Target, a thioredoxin family protein from Oceanispirochaeta: MIKLTELNDNESLKAMEHGDFSEEILNSAPYVIVIMTQSWCPDWIAQRSVLATMTGRDDLKVYYLEYDKKEYRSDFTYFKETNFSNSLIPYLRYYKNGKFEIDNNFGSRRRINNWLKA

Starting design, an 89-residue minibinder: QPLTPEEKEARRFTEVLKDKIAAVVKDPEQRRQVLASRARPESTLEAKALLGAYLDFYSAQVPGADDLQKQVAAAKNLSDLQAIAEKLQ

The site comprised target W40, the helix from P42 to T53, loops around L88 and F106, and the basic pair R109 and R110. Binder helix 3 lay against W40 and the target helix, helix 2 reached L88, and the loop between them ran past F106 toward the arginines. All effects described here were scored at the interface of computationally predicted structures, and none was measured.

Step 1 combined A53G and Y54F in binder helix 3. A53 had rested on target P42 and I45, while Y54 had touched target P42 and hydrogen-bonded to D43. Predicted binding was reduced. G53 only grazed target I45, and F54 kept P42 but lost the hydrogen bond. Removing either the methyl or the hydroxyl group could have been responsible, and glycine also tends to loosen helices.

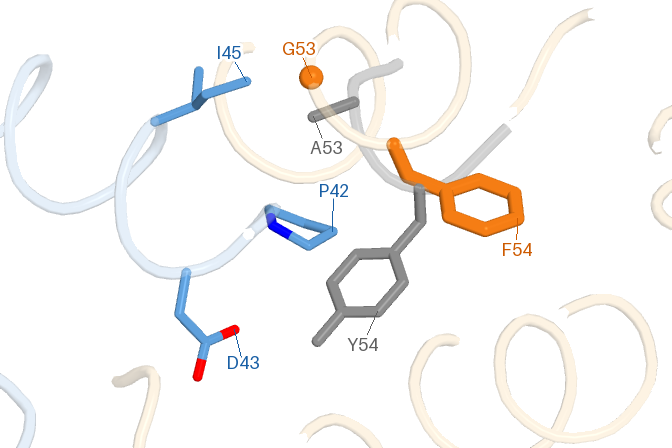
Y54F and A53G are shown with target P42, D43 and I45, with old side chains gray, new ones orange and target residues blue. Dashes in these pictures mark polar contacts in a single prediction; the discussion ignores those that don't recur across predictions.

Step 2 made E42D, shortening a binder loop residue that had hydrogen-bonded to the backbone of target R109 and leaned on R110. Predicted binding was essentially unchanged, and the mutation was not kept. D42 hydrogen-bonded to target S108 instead and still touched R110, so one polar contact may have offset another.

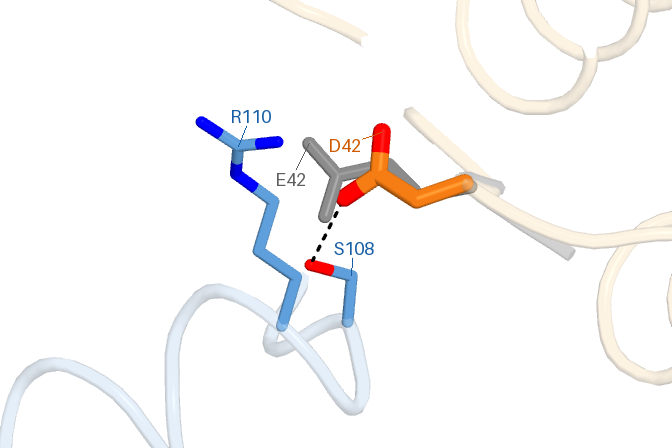
E42D is shown with target S108 and R110, the old binder laid onto the new pose.

Step 3 introduced A39Q in the same loop, where alanine had contacted target F106. The variant scored about level with the starting design, which was retained. Q39 kept F106, reached target D43 and hydrogen-bonded to the backbone of N105, while binder E42 formed salt bridges with target R110 and R111. The added contacts brought no evident benefit.

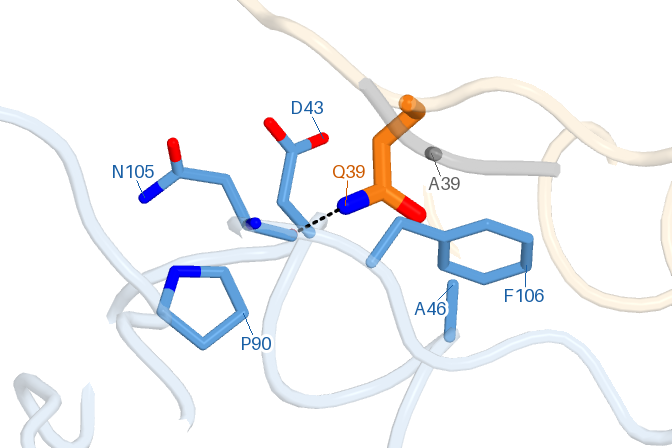
A39Q is shown with target D43, A46, P90, N105 and F106.

Step 4 paired E42Q, beside target R109 and R110, with A53E, at the alanine facing target P42 and I45. The pair was predicted to diminish binding greatly. No reliable pose emerged, so new contacts could not be assigned. A larger, charged residue plausibly suited the nonpolar patch poorly, although A53E was not tested alone.

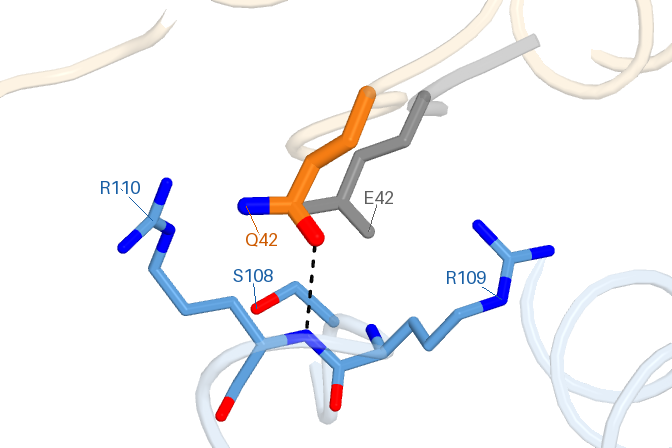
E42Q is shown with target S108, R109 and R110.

Step 5 made E42Y and E46Y, replacing the loop glutamate by the target arginines and a helix 3 glutamate that had touched target V50. This variant was far inferior by the score and could not be placed on the target with confidence. Two bulky rings may have been hard to accommodate.

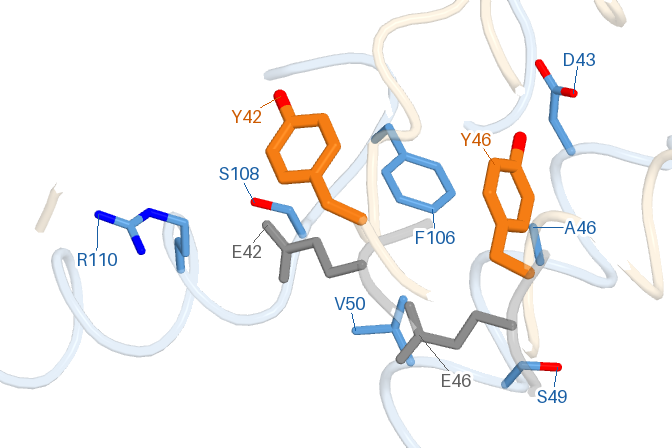
E46Y and E42Y are laid onto the earlier design's pose, with target D43, A46, S49, V50, F106, S108 and R110.

Step 6 changed the same two glutamates, by the target arginines and V50, through E42Q and E46V. Predicted binding was improved, and this became the best design so far. Q42 hydrogen-bonded to target S108 and the backbone of R110, while V46 lay against target A46, S49 and V50. A compact nonpolar side chain probably matched this uncharged helix face better than glutamate, though this step did not separate the two mutations.

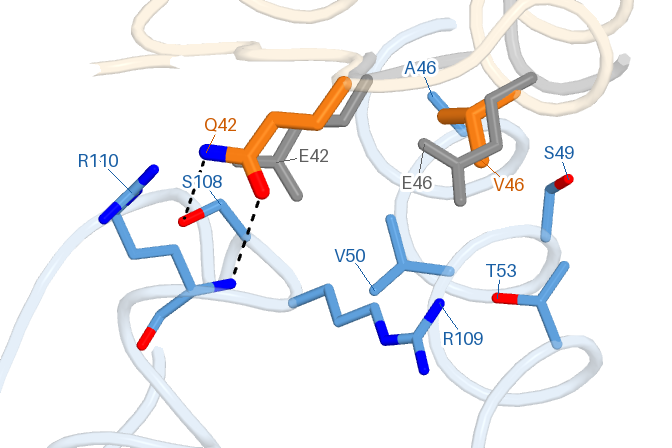
E42Q and E46V are shown with target A46, S49, V50, T53, S108, R109 and R110.

Step 7 added E7D and A39N to that design. E7, in binder helix 1, had formed a salt bridge with target R110, and A39 had touched target D43 and F106. The result was expected to be a much weaker binder. Neither new residue held a steady contact, and binder R38 and V46 lost target N105 and V50, respectively, although helix 2 gained contacts with W40 and S87. Aspartate may have been too short to reach R110, or asparagine may have displaced the loop.

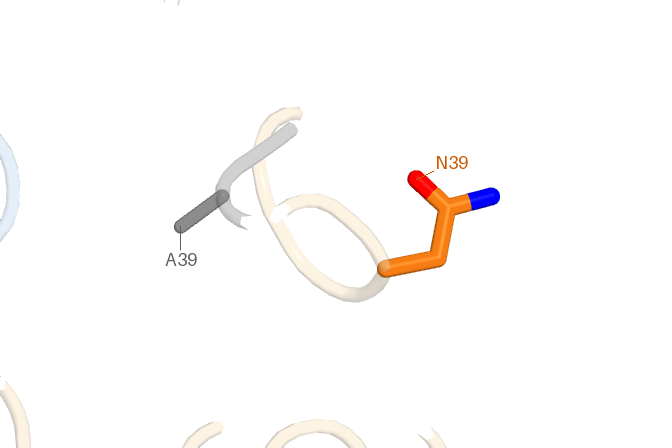
A39N is shown with the old binder laid onto the new pose and no target residue close enough to draw.

Step 8 combined L3I and R38Y. Binder L3 had only brushed target R110, whereas R38 had lain against target N105. Predicted binding was sharply reduced, and the pose was too uncertain for contacts to explain why.

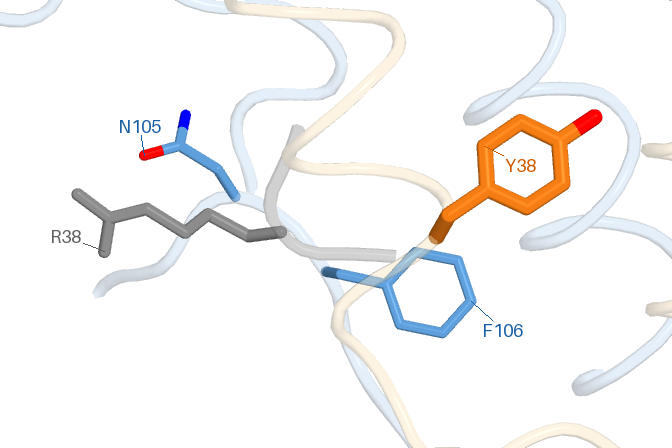
R38Y is laid onto the earlier design's pose, with target N105 and F106.

Step 9 made Q42D, replacing the glutamine that had hydrogen-bonded to target S108 and the R110 backbone. The variant was superior by the score and was carried forward. D42 made only glancing contact with target R109 and R110, so the gain may have reflected longer-range attraction between opposite charges. Aspartate had merely matched glutamate in step 2, consistent with charge mattering more than length. That variant differed from this one only in having E46, which also supported a benefit from V46.

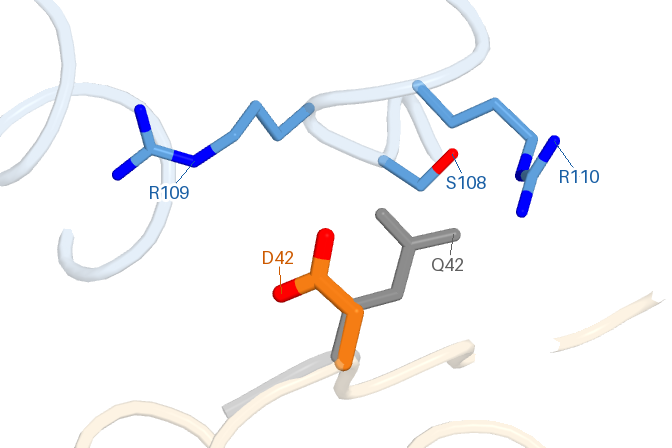
Q42D is shown with target S108, R109 and R110.

Step 10 introduced E7K and V46E, altering the salt bridge to target R110 and the contact with target A46, S49 and V50. Together they were predicted to diminish binding substantially. K7 placed a positive charge near R110, while E46 kept target V50 but traded A46 and S49 for S108 and the R109 backbone. Binder A39 and R40 also left target F106. Charge repulsion and poorer nonpolar packing could both have contributed.

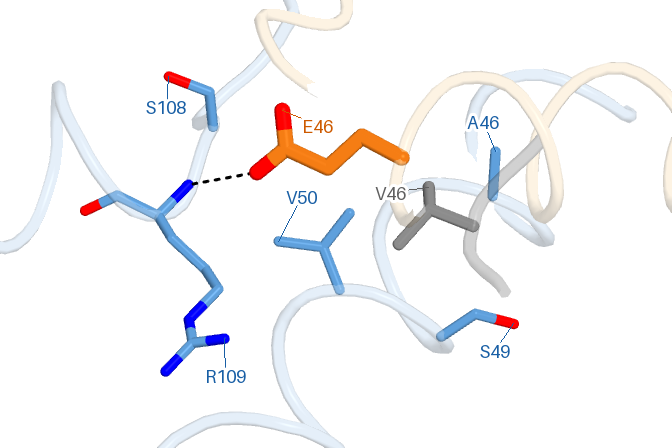
V46E is shown with target A46, S49, V50, S108 and R109.

Step 11 made D66E in binder helix 4, at a residue with no persistent target contact. Predicted binding was about unchanged, and D66 was retained. E66 likewise made no steady contact, so a substitution preserving charge probably had little to alter.

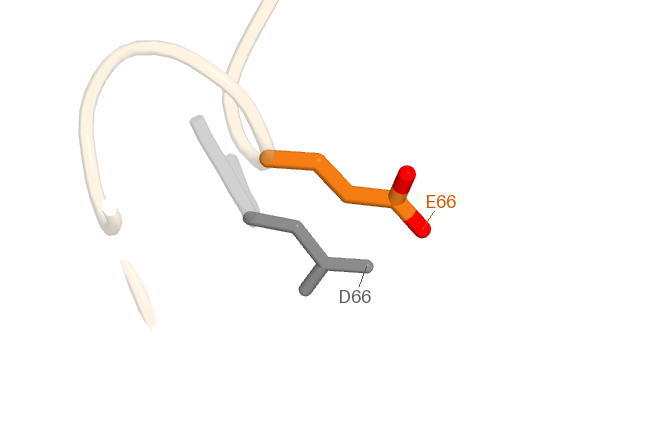
D66E is shown with no target residue close enough to draw.

Step 12 paired R32I with A53L. R32, in binder helix 2, had hydrogen-bonded to the side chain and backbone of target S87, and A53 had sat against target P42 and I45. The variant was far inferior by the score, with no dependable pose. Isoleucine could not supply those side-chain hydrogen bonds, and leucine may have crowded the space that alanine occupied.

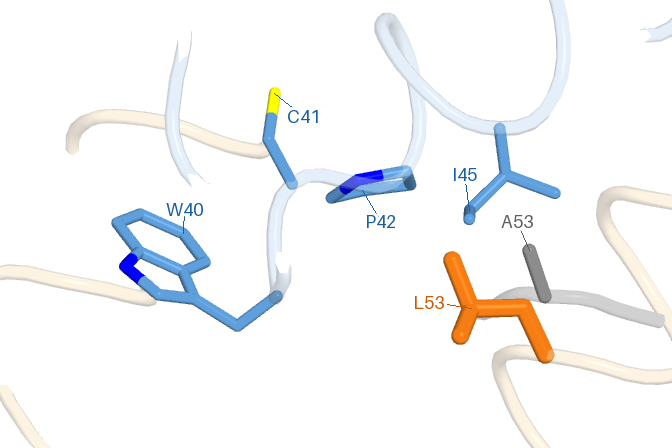
A53L is shown with target W40, C41, P42 and I45.

Step 13 combined L3W, at the leucine grazing target R110, with A53V, again opposite target P42 and I45. A much weaker binder was predicted. W3 rested on R110 and V53 kept both of alanine's partners, but binder L50 lost its contact with target P42. These small changes did not readily explain so large a decline. Branched valine may have shifted helix 3, although tryptophan could also have been responsible.

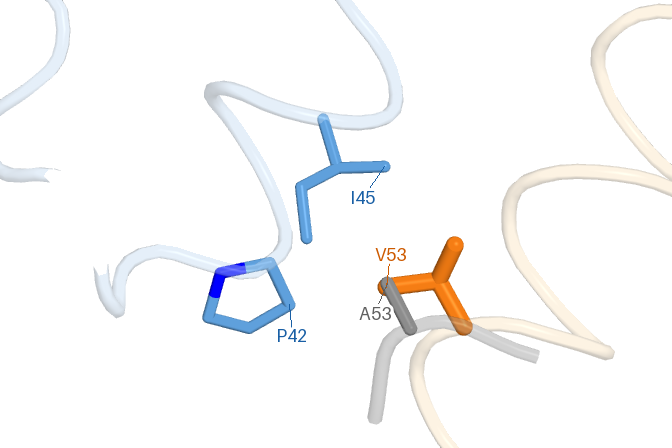
A53V is shown with target P42 and I45.

Step 14 made E29D in binder helix 2 and P41N in the following loop. E29 had lacked a steady target contact, and P41 had only skimmed target F106. Predicted binding was greatly reduced, and no trustworthy pose was obtained. The original contacts offered little explanation, but proline restricts the backbone and may have held the loop in shape.

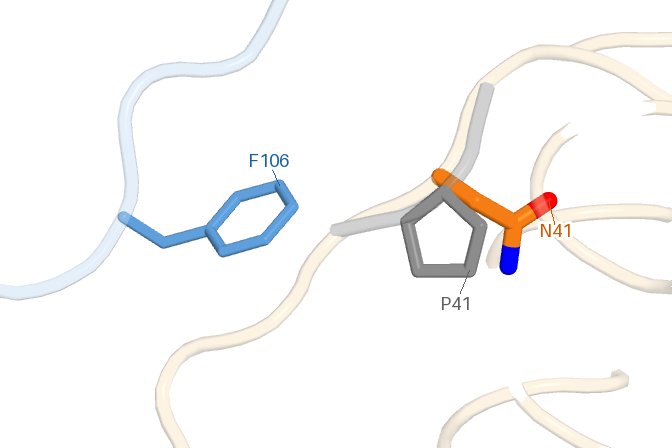
P41N is shown with target F106.

Step 15 introduced Q1R and Y54W. Binder Q1 had hydrogen-bonded to target R110, while Y54 had touched target P42 and hydrogen-bonded to D43. By the score, the variant was far inferior to the best design so far. R1 brought a like charge close to R110. W54 contacted target P42 and I45 and hydrogen-bonded to the P42 backbone in place of D43, while binder V46 lost target S49. Repulsion, added bulk or the lost tyrosine hydrogen bond could each have mattered.

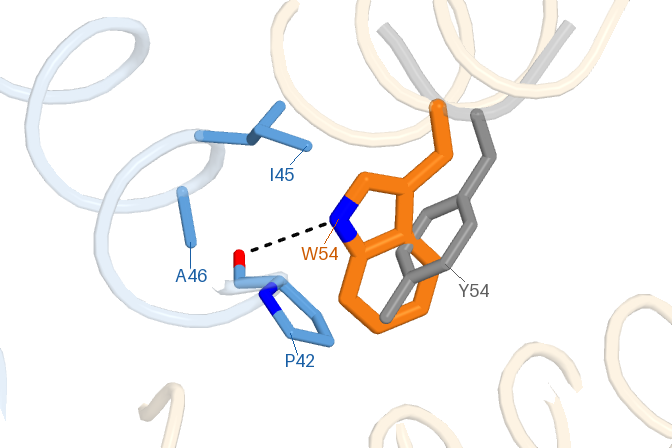
Y54W is shown with target P42, I45 and A46, the old binder laid onto the new pose.

Step 16 combined I84V in binder helix 5 with L88I near the binder's C terminus, neither position having steadily contacted the target. The pair was predicted to boost binding and was kept. The new residues also made no steady contact, and binder L50 lost target P42, so the contacts did not explain the gain.

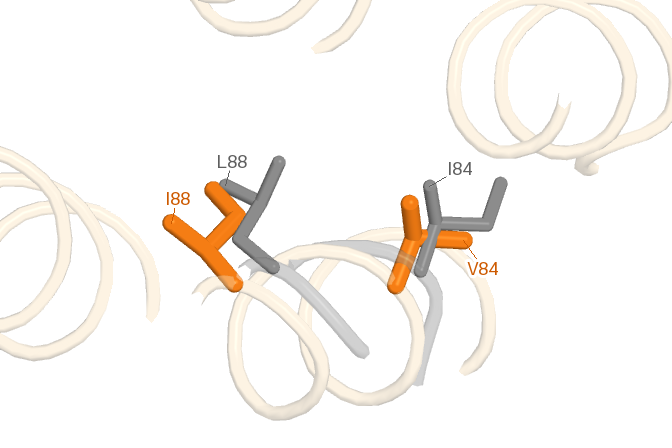
I84V and L88I are shown with no target residue close enough to draw.

The best design overall came from step 16 and carried E42D, E46V, I84V and L88I. It was far superior to the starting design by the score, and its interface was predicted with confidence, including a salt bridge between binder D42 and target R109.

Final design: QPLTPEEKEARRFTEVLKDKIAAVVKDPEQRRQVLASRARPDSTLVAKALLGAYLDFYSAQVPGADDLQKQVAAAKNLSDLQAVAEKIQ

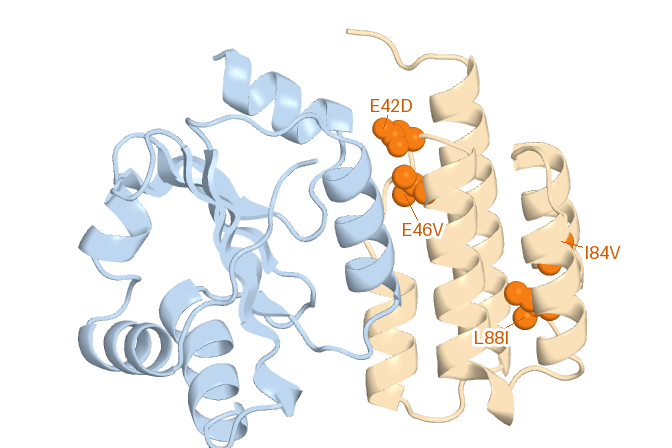
The whole final complex is shown with the target pale blue, the binder pale orange and side chains differing from the start as orange spheres.

Taken together, the predictions favored a close, largely nonpolar fit along the target helix. Binder V46 met target S49 and V50, binder L50 met target A46, the small binder A53 met target P42 and I45, and binder F57 met target W40. Binder Y54 supplied both a ring for target P42 and a hydroxyl for D43, which also hydrogen-bonded to binder S37. Near target R109 and R110, the predictions favored acidic side chains at binder positions 7 and 42, with the loop from R38 to P41 left intact along target N105 and F106. They disfavored variants with positive charge at binder position 1 or 7, tyrosines at 42 and 46, or replacements for A53 or Y54, although each of these warnings rested on paired mutations.